# Side-chain changes in a minibinder for a DUF5753 protein

The target was a DUF5753 domain-containing protein from Actinomadura, possibly a single domain of it: MGEMRGLGDRAERYVLKWRTRLGKETTTQHLDLLVAALLPGEWRFVKFYRSDVHPMPMPLLWISGAEDIGLVVTVLATPGGTWGYYEAQRGRHGYLFPCGNAAQAGMQIDRLLRDRINQRRPPIY

The starting design was a 74-residue minibinder: GKIKIFDEEGTLSKEEQEKMLEYAKKEALKRYGINVDDYDYILIIAEEDEDEYVLILYNEKRKQALVSKYDLNQ

Predicted complex (target, then binder):
């Protein structure tokens, strides 16, 4: 059972990898929608959508705030012809929220970043 | 100065992160003649192939990035 699932997962991963590489316009659009949803916050954005020196394998959005605490987000293809926001530093283990509702994704990412900032503060005893 | 490394949660040891940083420094100097002291951050991004990474050296003031690829098996 696990071995059969493992083989099917590899094939699916390969298809998703190529959908992602072929969909750079779509992934970039989803990242820009996320930026727009996060603009009311006090976040700083760095866009790694292209590199003139080296080809970028995927568009990346670096979001940061106080004390340089941040998150690097990318968009990867998901099953069913859909897309997801991912924490790029964790690869496929970094799933955050589905694309298609950037306002909701922004709220979740805003909460995640604020939680990380609070975890970095020294405890008060 | 000192380049800040963005961690991958639980997947890379400090030794592996330092190897990736040293590789990125070496590639920057070798290919472009650029001293890594001009960069503030290194971002370590996992590829979908588990043993491959994208290393981004970023200079915040100049808003310039240098990208290299790293393979754990090489």
């Amino acid at each position: 059972m696990g071995e059969m699932r493992g083989l099917g997962d590899r094939a699916e991963r390969y298809v998703l990898k190529w959908r992602t590489r072929l969909g750079k316009e779509t992934t970039t659009q989803h990242l820009d929608l996320l930026v727009a949803a996060l603009l009311p916050g006090e976040w700083r954005f760095v866009k790694f959508y292209r590199s003139d020196v080296h080809p970028m394998p995927m568009p990346l959005l670096w979001i940061s705030g106080a004390e340089d605490i941040g998150l690097v987000v990318t968009v990867l293809a998901t099953p069913g012809g859909t897309w997801g926001y991912y924490e790029a530093q964790r690869g496929r283990h970094g799933y955050l929220f589905p694309c298609g509702n950037a306002a909701q994704a922004g709220m979740q990412i805003d909460r995640l970043l604020r939680d990380r900032i609070n975890q970095r503060r020294p405890p008060i005893y | 100065g000192k380049i800040k490394i963005f961690d991958e949660e639980g997947t890379l040891s400090k030794e592996e992160q330092e190897k990736m940083l040293e590789y990125a420094k070496k590639e920057a100097l070798k290919r472009y003649g650029i001293n890594v002291d001009d960069y503030d951050y290194i971002l370590i991004i996992a590829e979908e192939d588990e043993d491959e990474y994208v290393l981004i050296l970023y200079n915040e003031k100049r808003k310039q990035a240098l990208v290299s690829k790293y393979d754990l098996n090489q």

The site centered on target strands bearing the nonpolar Phe48, Leu60, Trp62 and Val72. Around them lay a loop including His54 and Pro57, the acidic Glu67 and Asp68, a stretch from Glu87 to Arg92, and helices carrying basic residues such as Lys17, Arg116 and Arg120.

Every structure here was computed, and every effect rests on a prediction model's score for the interface, with nothing measured. Each trial altered the parent, meaning the best design up to that point.

## 1. Glu9 to Gln and Ala46 to Gln

Binder Glu9, in a loop, lay against target Arg90, while Ala46, in the second strand, made a backbone hydrogen bond with target Ala88. With both changed, the modelled interface was about as good as before, and the parent stayed. Gln9 rested against target Glu87, Arg90 and Arg116, but Gln46 only grazed Ala88 through Gly91. Either both changes were tolerated or their effects cancelled.

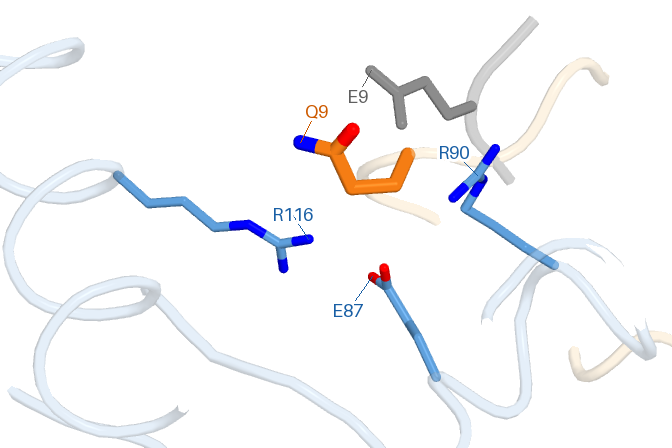
Glu9 to Gln near target Glu87, Arg90 and Arg116, with the old side chain gray, the new one orange and target residues blue. Throughout, dashed lines are the polar contacts of just the one model drawn; the text counts only contacts that most of the models share.

## 2. Tyr41 to Met

Tyr41, in the binder's second strand, leaned on target Trp62 and Asp68 and hydrogen-bonded to the latter. The modelled interface deteriorated sharply, so the change was dropped. Met41 touched only Trp62, and the binder took a different pose. Methionine has neither ring nor hydroxyl, which suggests that tyrosine had positioned the binder by serving an aromatic and an acidic neighbor at once.

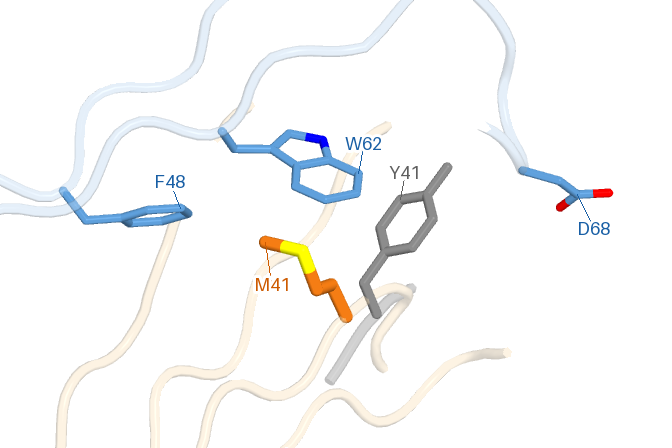
Tyr41 to Met, with target Phe48, Trp62 and Asp68.

## 3. Arg31 to Leu

Arg31, on the binder's helix, only brushed target His54. Changing it left the score essentially level and the parent in place. Leu31 had no persistent contact with the target, so this position probably contributed little in either form.

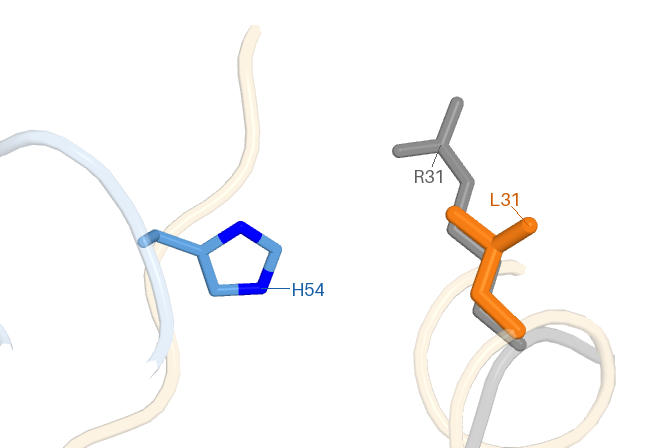
Arg31 to Leu beside target His54.

## 4. Lys4 to Asn

In the binder's first strand, Lys4 made glancing contact with target Glu67 and Asp68. The variant was far inferior by the score and was discarded. Asn4 made no lasting target contact, and binder Tyr32 lost touch with target Val53. These small differences hardly explained so large a drop, although a long, positive side chain may have suited the acidic pair.

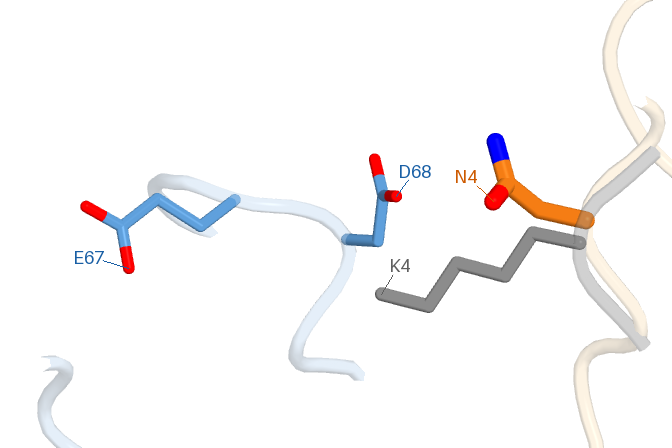
Lys4 to Asn, with target Glu67 and Asp68.

## 5. Ala46 to Phe

The parent's Ala46 was hydrogen-bonded, backbone to backbone, to target Ala88. With phenylalanine there, the modelled interface deteriorated, and alanine was kept. Phe46 sat clear of the target in a shifted pose. Binder Glu47 gained a salt bridge to target Arg21, while binder Glu48 lost target Lys17 and Arg92. The rigid ring may have been harder to accommodate than the flexible glutamine of trial 1.

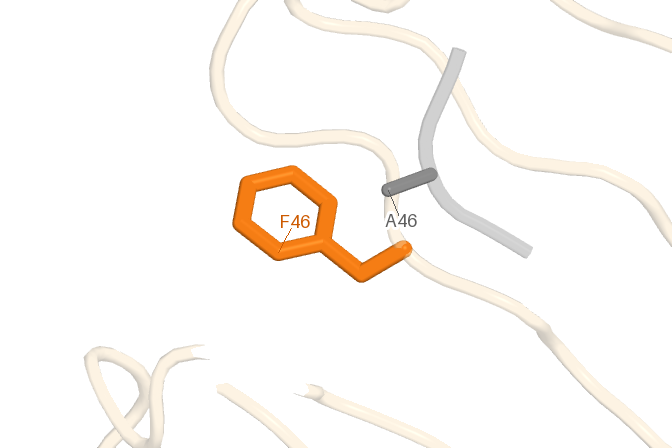
Ala46 to Phe, with the old binder overlaid on the new pose and no target residue near enough to draw.

## 6. Phe6 to Ile and Ile56 to Val

Binder Phe6, in the first strand, contacted target Trp62, Gly70 and Gln89, and Ile56, in the third, met target Phe48. The modelled interface improved, making this design the parent. Ile6 kept Trp62 and Val56 kept Phe48, while binder Ile6, Glu8 and Ile44 gained hydrogen bonds involving the backbone with Gln89. Glu8 also reached Gly70, though binder Glu47 left target Pro57. Smaller side chains may have let the surfaces settle together, but the trial could not separate the two changes.

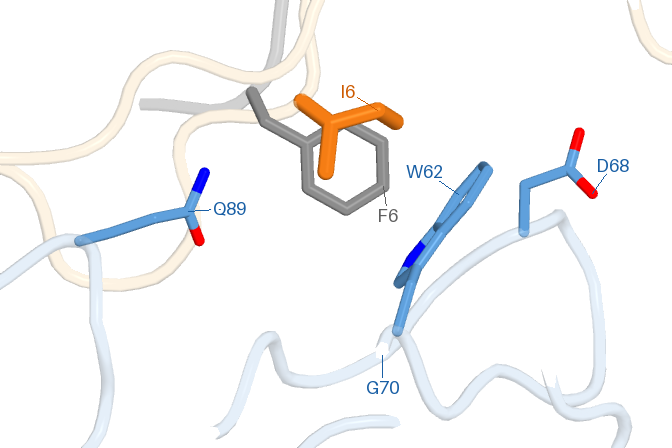
Phe6 to Ile among target Trp62, Asp68, Gly70 and Gln89.

## 7. Glu8 to Gly

The binder's loop residue Glu8 hydrogen-bonded to target Gly70 and Gln89 and formed a salt bridge with target Arg120. Glycine proved inferior by the score and was not adopted. Gly8 made just a backbone hydrogen bond to Arg120, and binder Ile44 lost its bond to Gln89. Removing the carboxylate, and perhaps loosening the loop, was the likely cost.

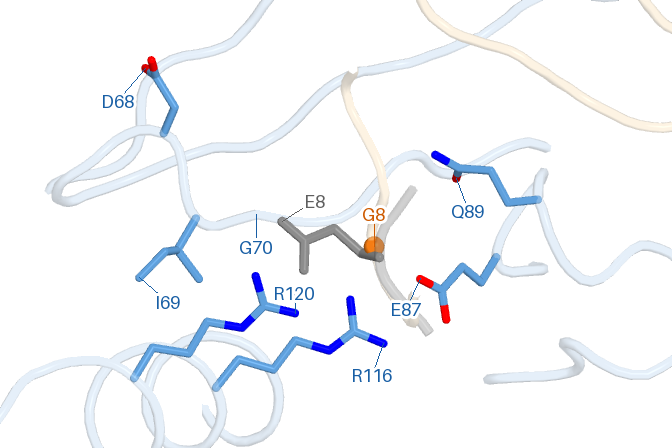
Glu8 to Gly, with target residues including Gly70, Gln89 and Arg120.

## 8. Glu9 to Ile and Tyr41 to Phe

Binder Glu9 now lay against target Glu87, Arg90 and Arg116, pairing its charge with the last, and Tyr41 still met target Trp62 and Asp68. The modelled interface deteriorated, and the parent stood. Ile9 merely skimmed target Gln89, Phe41 retained only Trp62, and binder Glu8 and Ile44 lost their bonds to Gln89. Each change removed a polar interaction, so either could have been responsible.

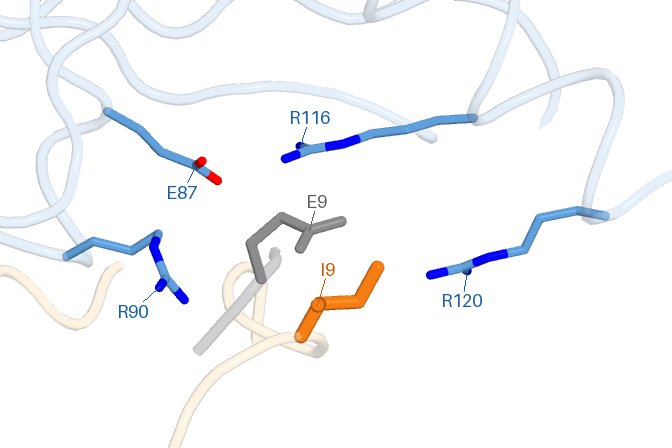
Glu9 to Ile, with target Glu87, Arg90, Arg116 and Arg120.

## 9. Glu8 to Leu and Glu9 to Pro

These adjacent binder glutamates formed salt bridges with target Arg120 and Arg116, respectively. Replacing both gave a design far inferior by the score, which was set aside. Leu8 and Pro9 had only faint contact with target Gln89. Binder Lys4 lost its hydrogen bond to target Glu67, and binder Leu43 left target Trp62. A nonpolar loop probably matched this arginine-rich patch poorly, and proline may also have constrained the backbone.

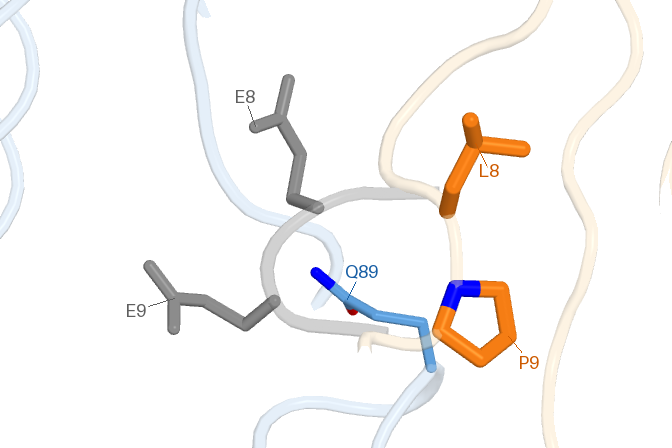
Glu8 to Leu and Glu9 to Pro near target Gln89, with the old binder overlaid on the new pose.

## 10. Lys4 to Leu and Ala65 to Phe

In this parent, binder Lys4 hydrogen-bonded to the backbone of target Glu67 and formed a salt bridge with Asp68. Ala65, in the binder's fourth strand, touched target Phe48. The modelled interface deteriorated greatly, and neither change was kept. In a different pose, Leu4 met target Trp62 and Gln89, while Phe65 contacted Phe48. The lost charge echoed trial 4, but the added bulk could also have displaced the binder.

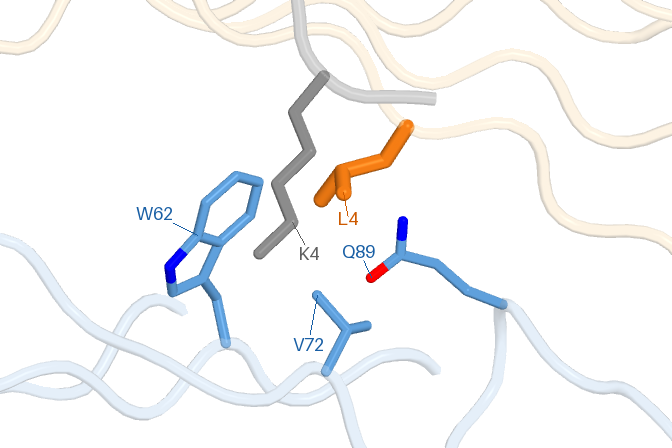
Lys4 to Leu with target Trp62, Val72 and Gln89, the old binder overlaid on the new pose.

## 11. Val67 to Phe

Val67, in the binder's fourth strand, rested on target Met56. The score made no real distinction between variant and parent, so valine remained. Phe67 reached target Phe48, Ser51, His54 and Met56 and made a backbone hydrogen bond to His54, while binder Glu8 and Ile44 lost their bonds to target Gln89. There was apparently room for a ring, but broader contact brought no net gain.

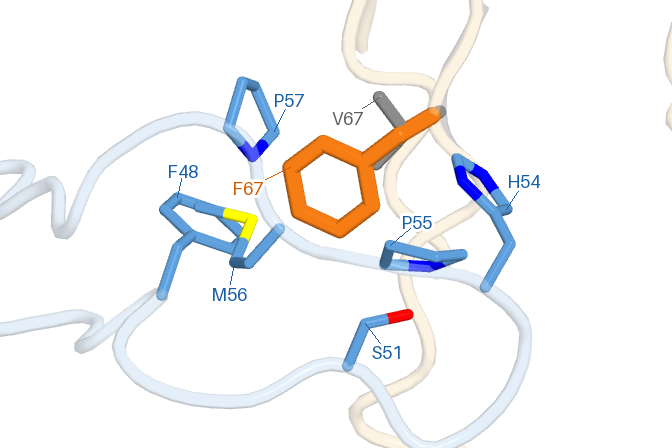
Val67 to Phe, with target residues including Phe48, Ser51, His54 and Met56.

## 12. Ile45 to Ala

From the binder's second strand, Ile45 touched target Met58, Leu60, Val72, Ala88 and Gln89. The alanine variant was superior by the score and became the parent. Ala45 kept only Leu60 and Ala88, and binder Val67 gained contact with target His54. Binder Glu8 and Ile44 lost their bonds to Gln89, which thus seemed dispensable. The contacts did not explain the gain, though isoleucine may have crowded this spot.

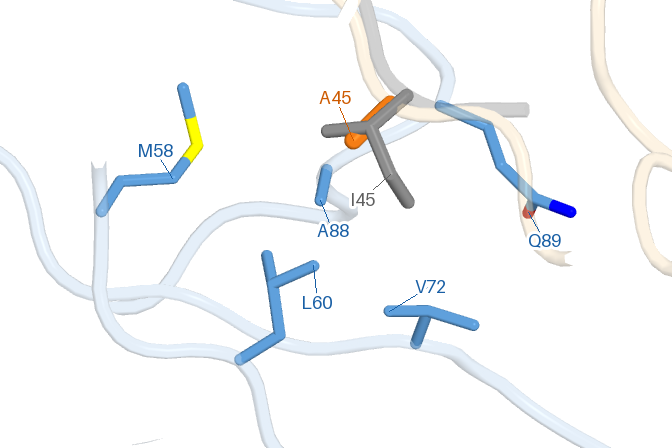
Ile45 to Ala, with target Met58, Leu60, Val72, Ala88 and Gln89.

## 13. Ile6 to Phe

Binder Ile6 lay against target Trp62. When the original phenylalanine returned, the modelled interface deteriorated steeply, and isoleucine was retained. Phe6 spread across target Trp62, Gly70, Leu71 and Val72, but binder Lys4 lost its bond to target Glu67 and binder Leu43 lost Val72. The ring may have disturbed its neighbors' fit. This single change supported a role for Ile6 in trial 6, although the background now differed.

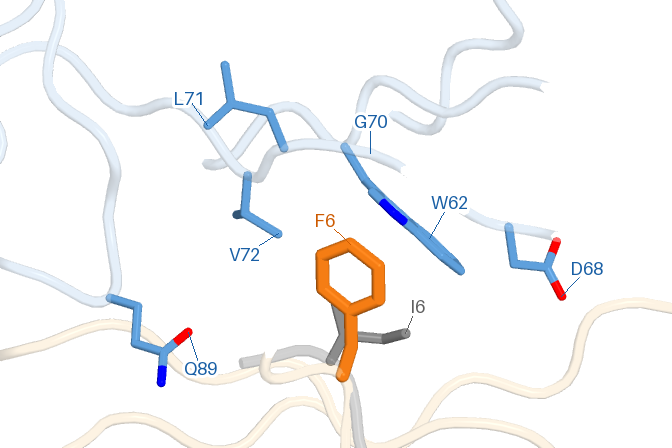
Ile6 to Phe, with target residues including Trp62, Gly70, Leu71 and Val72.

## 14. Tyr32 to Phe and Tyr41 to Leu

Tyr32, on the binder's helix, touched and hydrogen-bonded to target His54, while Tyr41 met target Trp62 and bonded to Asp68. By the score the result was far inferior, leaving the parent unchanged. Phe32 contacted target Val53 and His54, and Leu41 only Trp62, so both hydrogen bonds were gone. Binder Lys4 also lost its bond to target Glu67. Trial 2 made position 41 the likelier culprit, without clearing position 32.

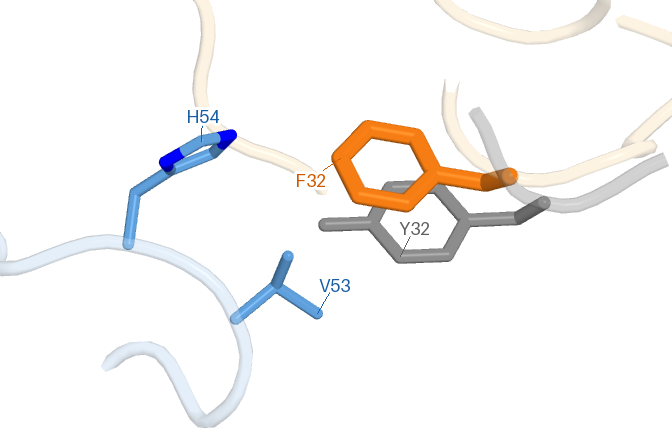
Tyr32 to Phe beside target Val53 and His54.

## 15. Asp7 to Tyr and Glu9 to Asp

In the binder's loop, Asp7 grazed target Gln89, while Glu9 contacted target Glu87 and formed a salt bridge with Arg116. The modelled interface improved, and both changes passed into the new parent. Tyr7 lay against Gln89, and binder Glu8 regained its backbone hydrogen bond to that residue. Asp9 lost the salt bridge and sat near the similarly charged Glu87. The tyrosine's broad face was therefore the more plausible benefit, but neither change was tested alone.

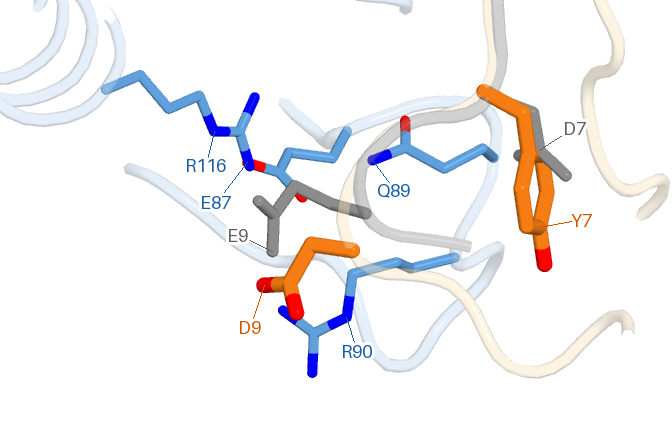
Asp7 to Tyr and Glu9 to Asp, with target Glu87, Gln89, Arg90 and Arg116.

## 16. Tyr41 to Lys and Ala46 to Pro

Within the binder's second strand, Tyr41 engaged target Trp62 and Asp68, and Ala46 paired with the backbone of target Ala88. The double change was far inferior by the score and was abandoned. The model could not place the binder reliably, so no new contacts could be read. Lysine lacks the aromatic ring and proline lacks a backbone NH, and either loss could have mattered.

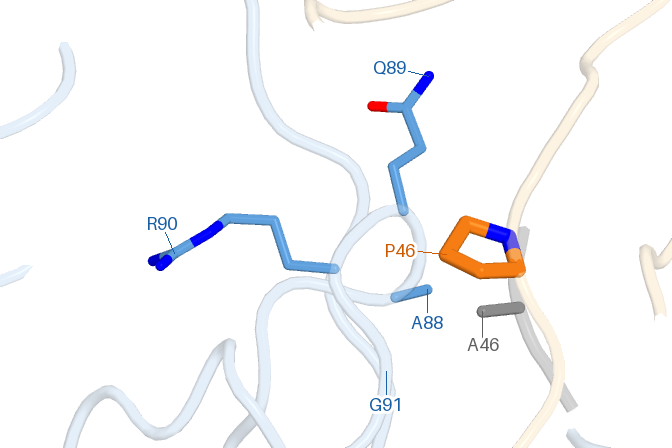
Ala46 to Pro, with target Ala88, Gln89, Arg90 and Gly91.

## 17. Tyr7 to Ser and Glu48 to Gln

Binder Tyr7 rested on target Gln89. In another binder loop, Glu48 touched target Lys17, hydrogen-bonded to Thr20 and formed a salt bridge with Arg92. The modelled interface deteriorated, so the parent was kept. Ser7 hydrogen-bonded to Gln89, while Gln48 moved to target Met58 and the backbone of Pro57. The pose shifted, costing binder Lys4 its acidic partners and binder Tyr41 its contact with target Trp62. Losing either the ring or the charge may have caused this.

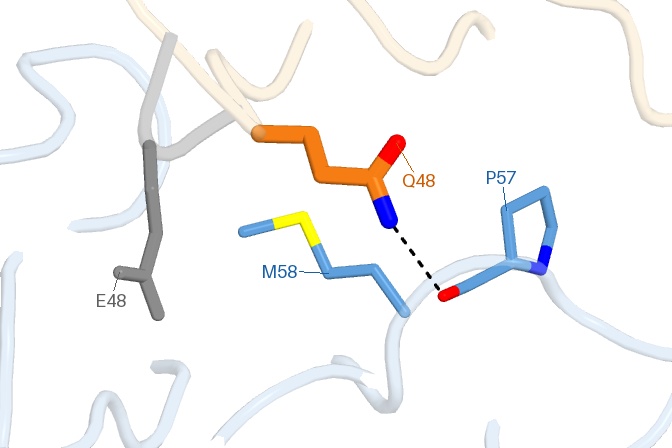
Glu48 to Gln near target Pro57 and Met58, with the old binder overlaid on the new pose.

## 18. Glu48 to Tyr

This change alone replaced the binder glutamate that met target Lys17, Thr20 and Arg92. A large deterioration of the modelled interface followed, and glutamate stayed. Tyr48 hydrogen-bonded to target Arg21 and lay against Pro57 and Met58. The pose again shifted, separating binder Lys4 from target Glu67 and Asp68, and binder Ile6 from target Trp62. Both neutral replacements had left the Lys17 and Arg92 patch, suggesting that negative charge anchored this loop.

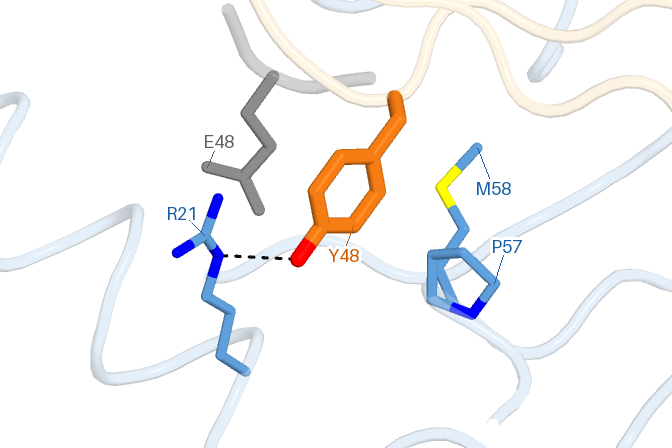
Glu48 to Tyr with target Arg21, Pro57 and Met58, the old binder overlaid on the new pose.

## The best design and what the target favored

The best design came from trial 15 and carried Phe6 to Ile, Asp7 to Tyr, Glu9 to Asp, Ile45 to Ala and Ile56 to Val. Its interface was confidently predicted and far superior to the starting one by the score.

Its sequence was: GKIKIIYEDGTLSKEEQEKMLEYAKKEALKRYGINVDDYDYILIAAEEDEDEYVLVLYNEKRKQALVSKYDLNQ

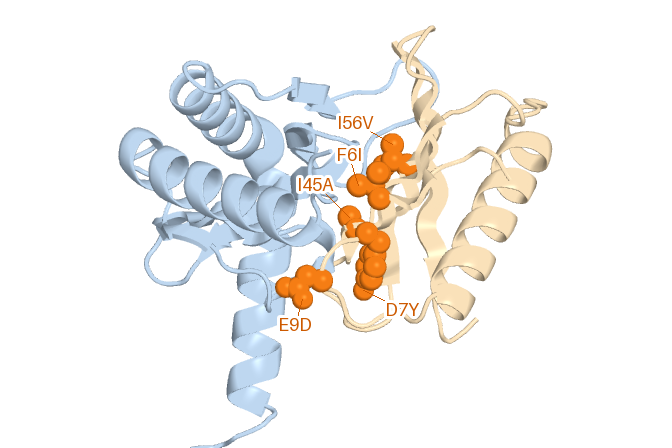
The final complex, with the target pale blue, the binder pale orange and side chains that differ from the start as orange spheres.

At the center, the predictions favored modest nonpolar side chains on the binder: isoleucine at 6 against target Trp62, and alanine at 45 against target Leu60 and Ala88. Binder Leu43, Val56, Tyr58 and Ala65 covered target Phe48, though none was tested alone. Binder Ala46 supplied a backbone bond to Ala88.

Around that center, they favored matched polar chemistry: binder Tyr41 for target Trp62 and Asp68, binder Lys4 for target Glu67 and Asp68, binder Glu8 for target Arg120, and binder Glu48 for target Lys17 and Arg92. With less certainty, they supported tyrosine at 7 beside target Gln89 and a polar residue at 9. Binder positions 31 and 67 tolerated the changes tried.

The predictions argued against phenylalanine at binder positions 6 and 46, replacing Tyr41, removing the charges at 4, 8 or 48, and adding bulk merely to touch more of the target.